User: What surface does this nanobody cover on Mb0899c, an uncharacterized protein from Mycobacterium bovis?

Target: WLLVRGHGPQQPEISAYSHGHLTRVGPYLYCNVVDLDDCQTPQAQGELPVSERYPVQLSVPEVISRAPWRLLQVYQDPANTTSTLFRPDTRLAVTIPTVDPQRGRLTGIVVQLLTLVVDHSGELRDVPHAEWSVRLIF

Starting nanobody: ELQLVESGGGLVQAGGSLTVSCAASGFTFADYYLHWSRQAPGKERELVATISPGGGTKYADTVKGRFTISRDNAKNTLYLQMNSLKPEDTAMYYCARSLSAVVPDGYWGQGTQVTVSG

Expert: It covers several strands and a short helical stretch. CDR1 meets target Arg125, Pro128 and Glu131, with CDR2 alongside, while CDR3 reaches from target Tyr28 across Val110 to Pro78 and Ala79. Numbering is sequential along each chain, without an antibody scheme. All structures and binding outcomes here are computer predictions, not measurements.

User: Binder Ala30 hydrogen-bonds through its backbone to target Arg125, and binder Pro53 rests on target Val127 and Pro128. Would you expect Ala30Asp/Pro53Gln to destabilise the complex?

Expert: No, the complex is predicted to be stabilised, and this mutant becomes the baseline. Asp30 lies against target Arg125 and hydrogen-bonds to His120, while Gln53 keeps proline's contacts. The new bond may outweigh repulsion from nearby target Asp119, though neither edit is tested alone.

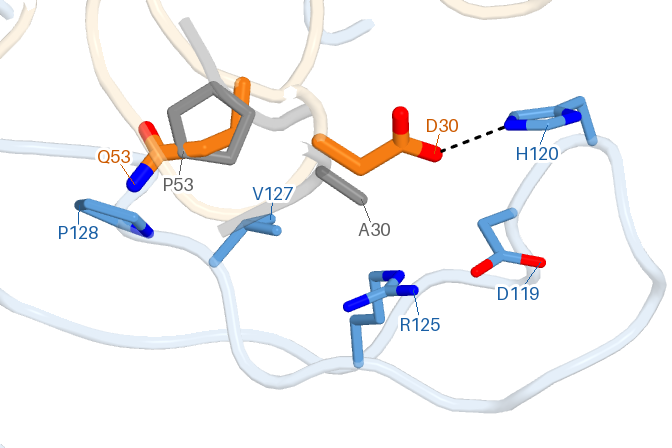
Ala30Asp/Pro53Gln near target His120, Arg125 and Pro128, with old side chains gray, new ones orange and target residues blue. In every panel, a dashed line is a polar contact in that particular model; the text follows the consensus of the predictions, so the two can differ.

User: Binder Gly55 grazes target Leu36 and Asp37, and binder Ser100 sits on target Val110. Is binding worse or better with Gly55Lys/Ser100Lys?

Expert: Far worse, by prediction, so the baseline stays. No reliable pose emerges, but a long, charged lysine plausibly fits badly against hydrophobic target Val110.

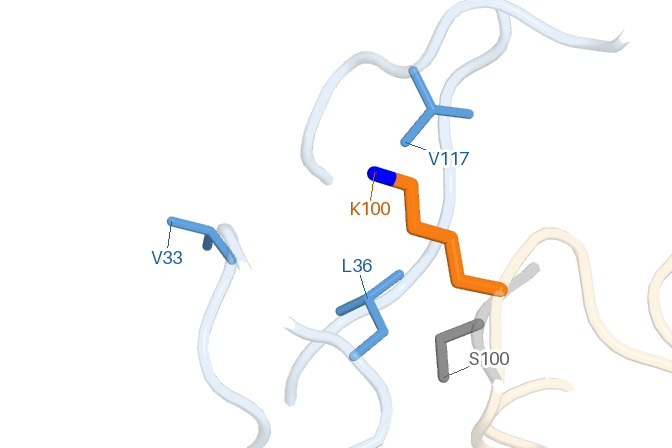
Ser100Lys, with the old binder laid onto the new pose, and target Val33, Leu36 and Val117.

User: Binder Thr28 brushes target Arg125, while binder Ala101 touches target Tyr28 and bonds through its backbone to Glu131. Is binding lower or higher after Thr28Ala/Ala101Val?

Expert: Predicted binding is probably lower, so neither edit is kept. Ala28 has no lasting contact, and Val101 reaches target Leu29 but loses the Glu131 bond. The pose shifts, breaking binder Asp30's bond to target His120 and binder Asp31's salt bridge to target Arg125. That rearrangement may matter more than valine itself.

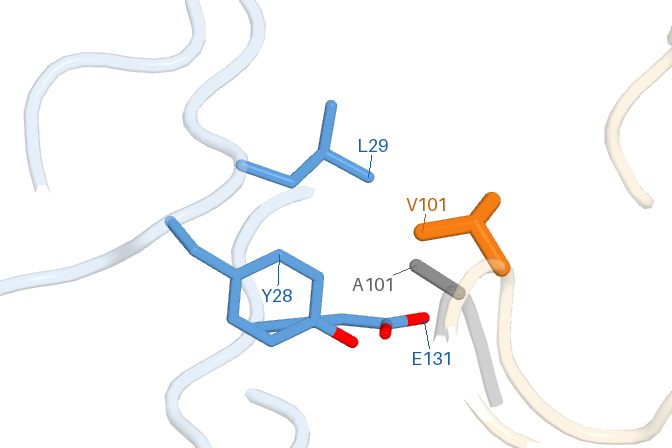
Ala101Val with target Tyr28, Leu29 and Glu131.

User: Binder Gly55 only skims target Leu36 and Asp37, as binder Pro104 does target Pro78. Would you expect Gly55Tyr/Pro104Val to destabilise the complex?

Expert: No, predicted stability stays about the same, and the baseline stands. Val104 settles against target Pro78, while Tyr55 makes only glancing contact. The added hydrophobic surface may be too little buried to help.

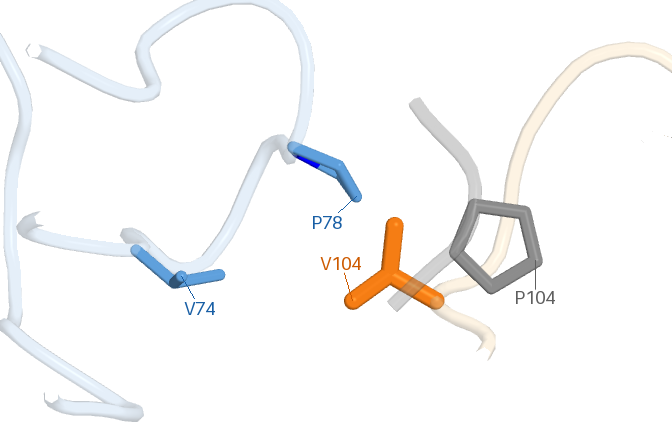
Pro104Val with target Val74 and Pro78.

User: Binder Lys58 hydrogen-bonds to the backbone of target Tyr28 and Gln43. Binder Ser100, Ala101 and Pro104 lie by target Val110, Tyr28 and Pro78 respectively. Is binding worse or better with Lys58Pro/Ser100Ala/Ala101Val/Pro104Ile?

Expert: Neither; modelled binding is essentially unchanged, and nothing carries forward. Pro58 gives up lysine's contacts, and Ile104 hardly reaches target Pro78. Ala100 stays on target Val110, Val101 keeps its backbone bond to target Glu131, and binder Asp30 gains a salt bridge to target Arg125. Gains and losses may cancel.

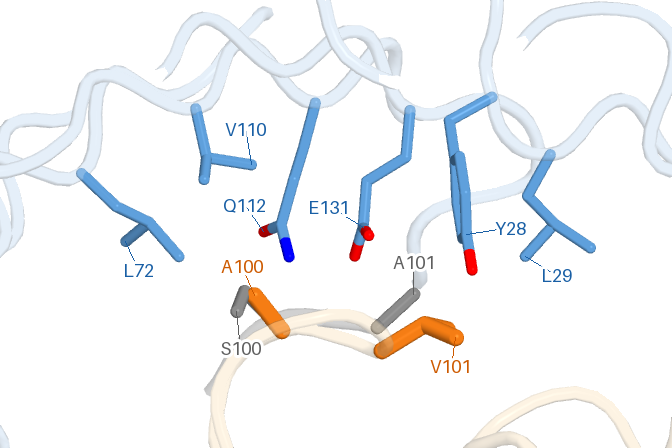
Ser100Ala/Ala101Val with target Tyr28, Val110 and Glu131.

User: Binder Gln53 lies on target Val127 and Pro128, and binder Ser100 on target Val110. Is binding lower or higher after Gln53Val/Ser100Arg?

Expert: Much lower in the prediction, so both are dropped. There is no dependable pose to interpret. As with lysine, a long cation may not fit at position 100, although both mutants carry a second edit.

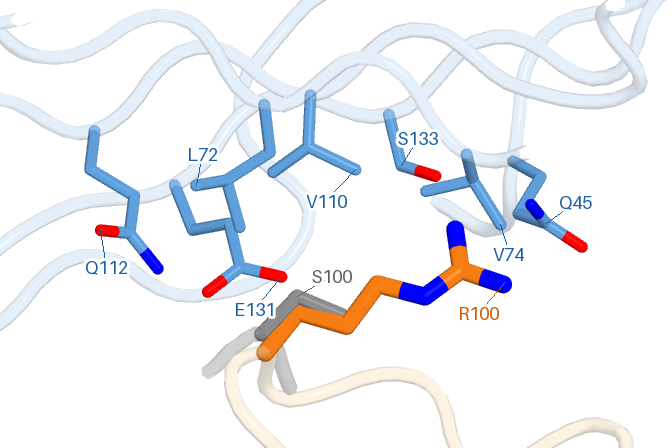
Ser100Arg with target Leu72, Val110, Gln112 and Glu131.

User: Binder Ser100 meets target Val110, and binder Ala101 target Tyr28 and Glu131. Binder Val102 touches target Tyr28, Gln45 and Ser133, while binder Gly106 grazes target Pro78. Would you expect Ser100Ala/Ala101Val/Val102Ser/Gly106Ala to destabilise the complex?

Expert: No, the computed complex is more stable, making this the baseline. Ser102 hydrogen-bonds to target Glu131 and Ser133 and adds a backbone bond to Glu131. Ala100 keeps target Val110, Val101 meets target Leu29, and Ala106 stays peripheral. Elsewhere, binder Thr57 gains bonds to target Asp37, while binder Tyr33 loses its bond to target Glu131. A small hydroxyl plausibly suits the polar partners of position 102, but the four edits share the credit.

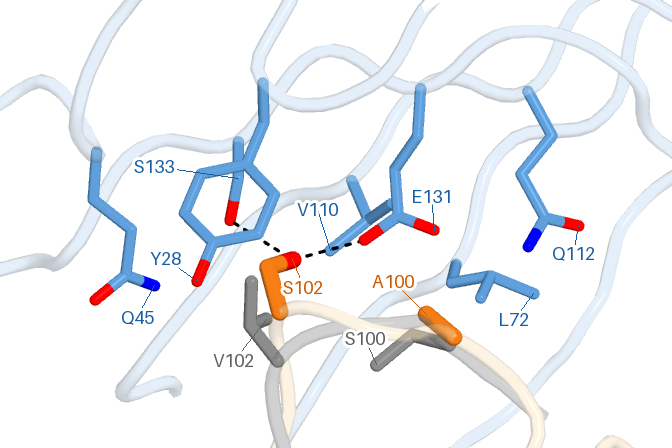
Ser100Ala/Val102Ser with target Tyr28, Val110, Glu131 and Ser133.

User: Binder Leu99 makes a backbone bond to target Gln112, and binder Ser102 bonds to target Glu131 and Ser133. Is binding worse or better with Leu99Trp/Ser102Tyr?

Expert: It is predicted to be worse, so the baseline holds. Trp99 spreads over target Arg70, Leu72 and Ser83, while Tyr102 rests on target Tyr28, Gln45 and Ser133 without serine's hydrogen bonds. Binder Thr57 also releases target Asp37. Extra aromatic surface apparently cannot repay the lost polar contacts.

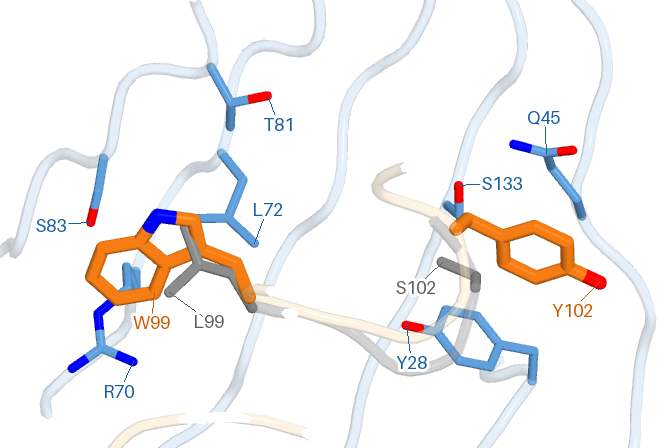
Leu99Trp/Ser102Tyr with target Tyr28, Arg70, Leu72 and Ser133.

User: Binder Tyr33 leans on target Pro128, and binder Lys58 now only brushes target Thr41. Is binding lower or higher after Tyr33Leu/Lys58Thr?

Expert: Lower, as modelled, and neither edit stays. Neither new side chain holds a steady contact, and binder Thr57 loses a bond to target Asp37. Removing the ring from target Pro128 without enough compensation may contribute.

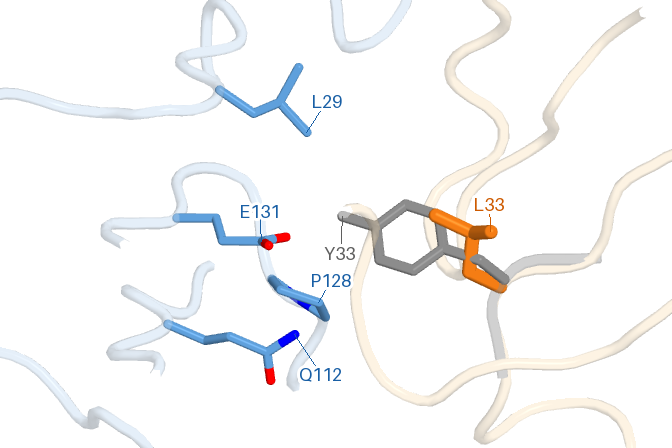
Tyr33Leu with target Leu29, Pro128 and Glu131.

User: Binder Gln53 covers target Val127 and Pro128, and binder Gly55 skims target Asp37. Would you expect Gln53Phe/Gly55His to destabilise the complex?

Expert: Yes, destabilisation is predicted, so the baseline remains. Phe53 keeps the same partners, and His55 reaches target Leu36 and Val117. However, binder Tyr33 leaves target Pro128, and binder Thr57 loses its bonds to target Asp37. The two rings may unsettle their neighbours.

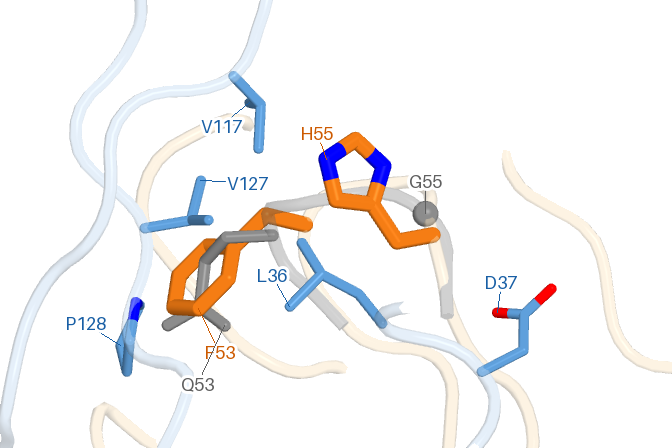
Gln53Phe/Gly55His with target Leu36, Val117, Val127 and Pro128.

User: Binder Asp30 and Asp31 both form salt bridges with target Arg125. Is binding worse or better with Asp30Tyr/Asp31Trp?

Expert: Expected binding is far worse, and the aspartates stay. Tyr30 lies against target Arg125 and Trp31 against target Arg70, but both salt bridges vanish, along with binder Ser102's backbone bond to target Glu131. Neutral rings seem poor substitutes for charge pairing with arginine.

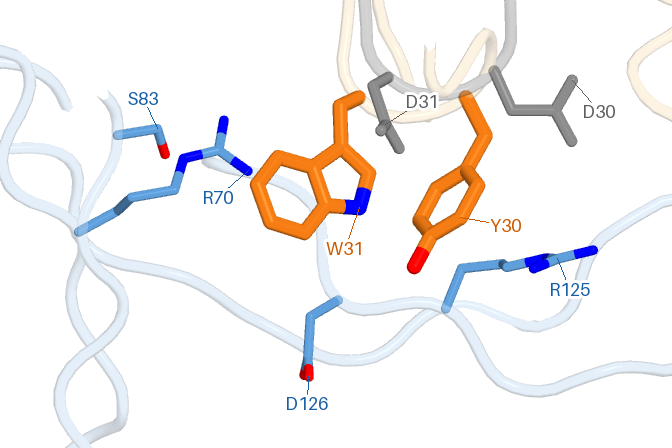
Asp30Tyr/Asp31Trp with target Arg70 and Arg125.

User: Binder Tyr33 touches target Pro128, and binder Val101 target Leu29 and Glu131. Binder Gly56 grazes target Asp37, to which binder Thr57 bonds. Is binding lower or higher after Tyr33Lys/Gly56His/Thr57His/Val101Phe?

Expert: Neither; predicted binding is essentially the same, so the baseline is retained. Lys33 finds no steady partner and His57 little contact, but His56 takes over bonding to target Asp37 and touches Cys39. Phe101 keeps valine's contacts. The new CDR2 contacts may offset the loss of binder Tyr33.

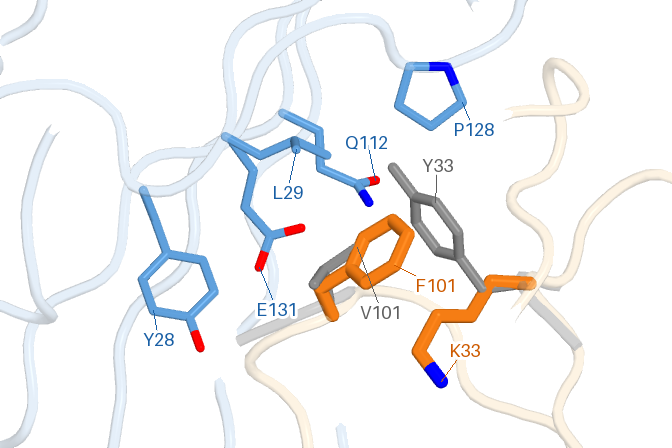
Tyr33Lys/Val101Phe with target Leu29, Pro128 and Glu131.

User: Binder Asp30 pairs with target Arg125, and binder Lys58 brushes target Thr41. Binder Val101 rests on target Leu29, and binder Ser102 bonds to target Glu131 and Ser133. Would you expect Asp30Tyr/Lys58Gln/Val101Arg/Ser102Glu to destabilise the complex?

Expert: Yes, the modelled complex is less stable, and none is kept. Gln58 and Arg101 preserve the old contacts, but Tyr30 forfeits the salt bridge, and Glu102 trades serine's bonds for a backbone bond to target Tyr28. Those losses, and perhaps an acid near target Glu131, could explain it.

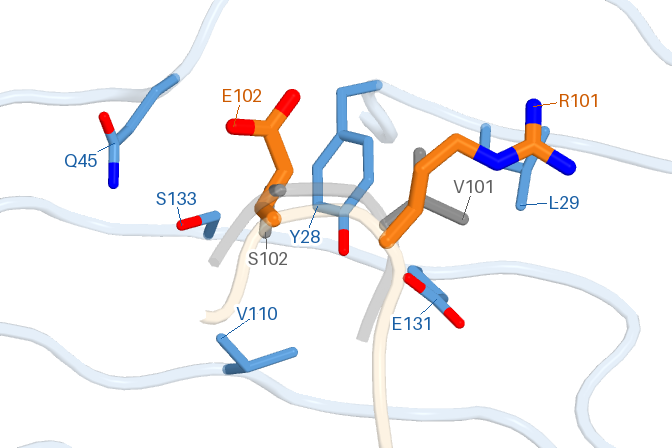
Val101Arg/Ser102Glu with target Tyr28, Leu29, Glu131 and Ser133.

User: Binder Asp31, Tyr33, Ala100 and Val101 contact target Arg125, Pro128, Val110 and Leu29 respectively. Is binding worse or better with Asp31Trp/Tyr33Asn/Ala100Thr/Val101Arg?

Expert: Far worse by prediction, leaving the baseline in place. The pose is too uncertain for contacts to explain why. Removing a salt bridge and a ring while enlarging position 100 may be too much together.

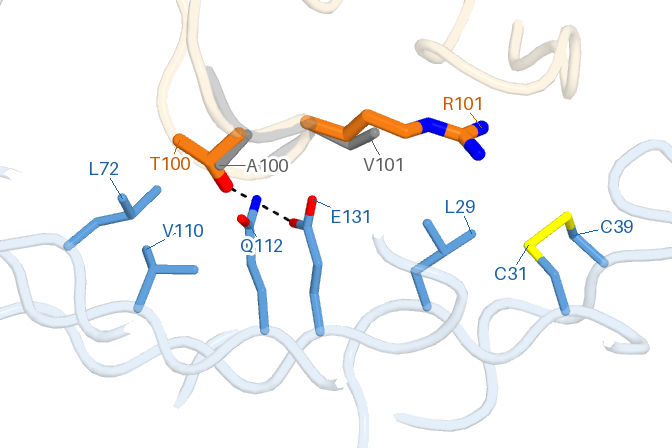
Ala100Thr/Val101Arg with target Leu29, Val110 and Glu131.

User: Binder Gly55 lightly touches target Asp37, as binder Pro104 does target Pro78. Is binding lower or higher after Gly55Tyr/Pro104Ile?

Expert: Higher, as computed, and this becomes the baseline. The pose shifts, placing Tyr55 against target Asp119 and His120, and Ile104 against target Arg135. Binder Leu2 and Leu99 gain contact with target Ala79 and Leu72 respectively, though binder Asp31 loses its salt bridge. Broader packing probably outweighs that loss. Each edit also appears in an earlier neutral mutant, so the benefit may depend on their pairing or on the remodelled CDR3.

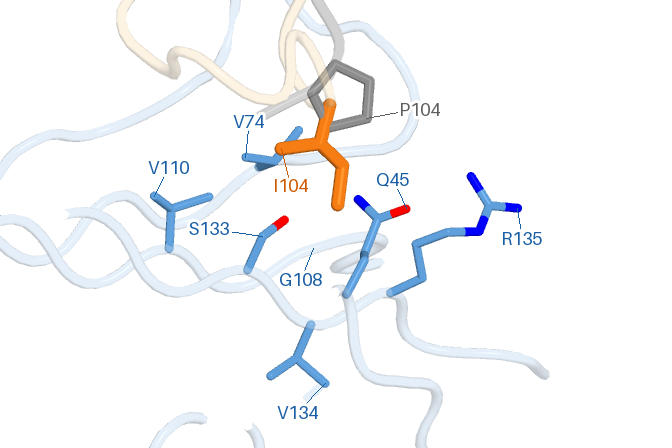
Pro104Ile, with the old binder laid onto the new pose, and target Val74, Ser133 and Arg135.

User: Which design comes out best, and what does this target want?

Expert: The best carries Ala30Asp/Pro53Gln/Gly55Tyr/Ser100Ala/Ala101Val/Val102Ser/Pro104Ile/Gly106Ala. It is predicted to bind far better than the start, with a confidently modelled interface.

Final nanobody: ELQLVESGGGLVQAGGSLTVSCAASGFTFDDYYLHWSRQAPGKERELVATISQGYGTKYADTVKGRFTISRDNAKNTLYLQMNSLKPEDTAMYYCARSLAVSVIDAYWGQGTQVTVSG

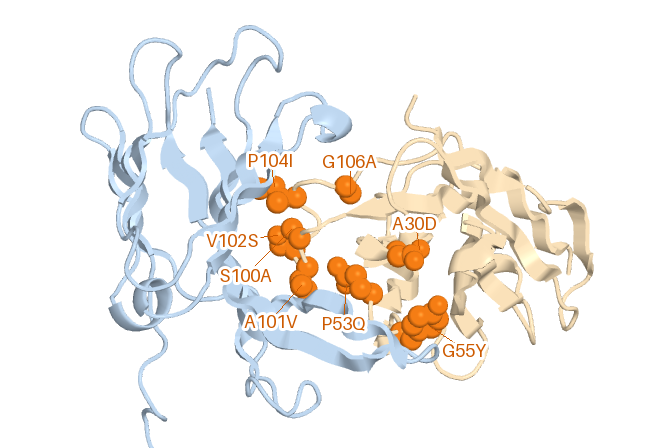
The whole final complex, with the target pale blue, the binder pale orange and side chains that differ from the start as orange spheres.

The predictions favor a CDR3 fitted closely to the target's strands. That means a small residue such as Ala100 on target Val110, a hydrophobic one such as Val101 on target Tyr28 and Leu29, and Ser102's hydroxyl bonding to target Glu131 and Ser133. Backbone bonds from binder positions 99, 101 and 102 tie this loop to target Gln112 and Glu131.

Around that core, they favor an acid at binder position 30 for target Arg125, and packing from binder Tyr33, Tyr55 and Ile104 against target Pro128, His120 and Arg135 respectively. They disfavor long cations at binder position 100, tyrosine or glutamate at 102, and aromatic replacements for the CDR1 aspartates. Because every mutant combines edits, each of these preferences remains an inference.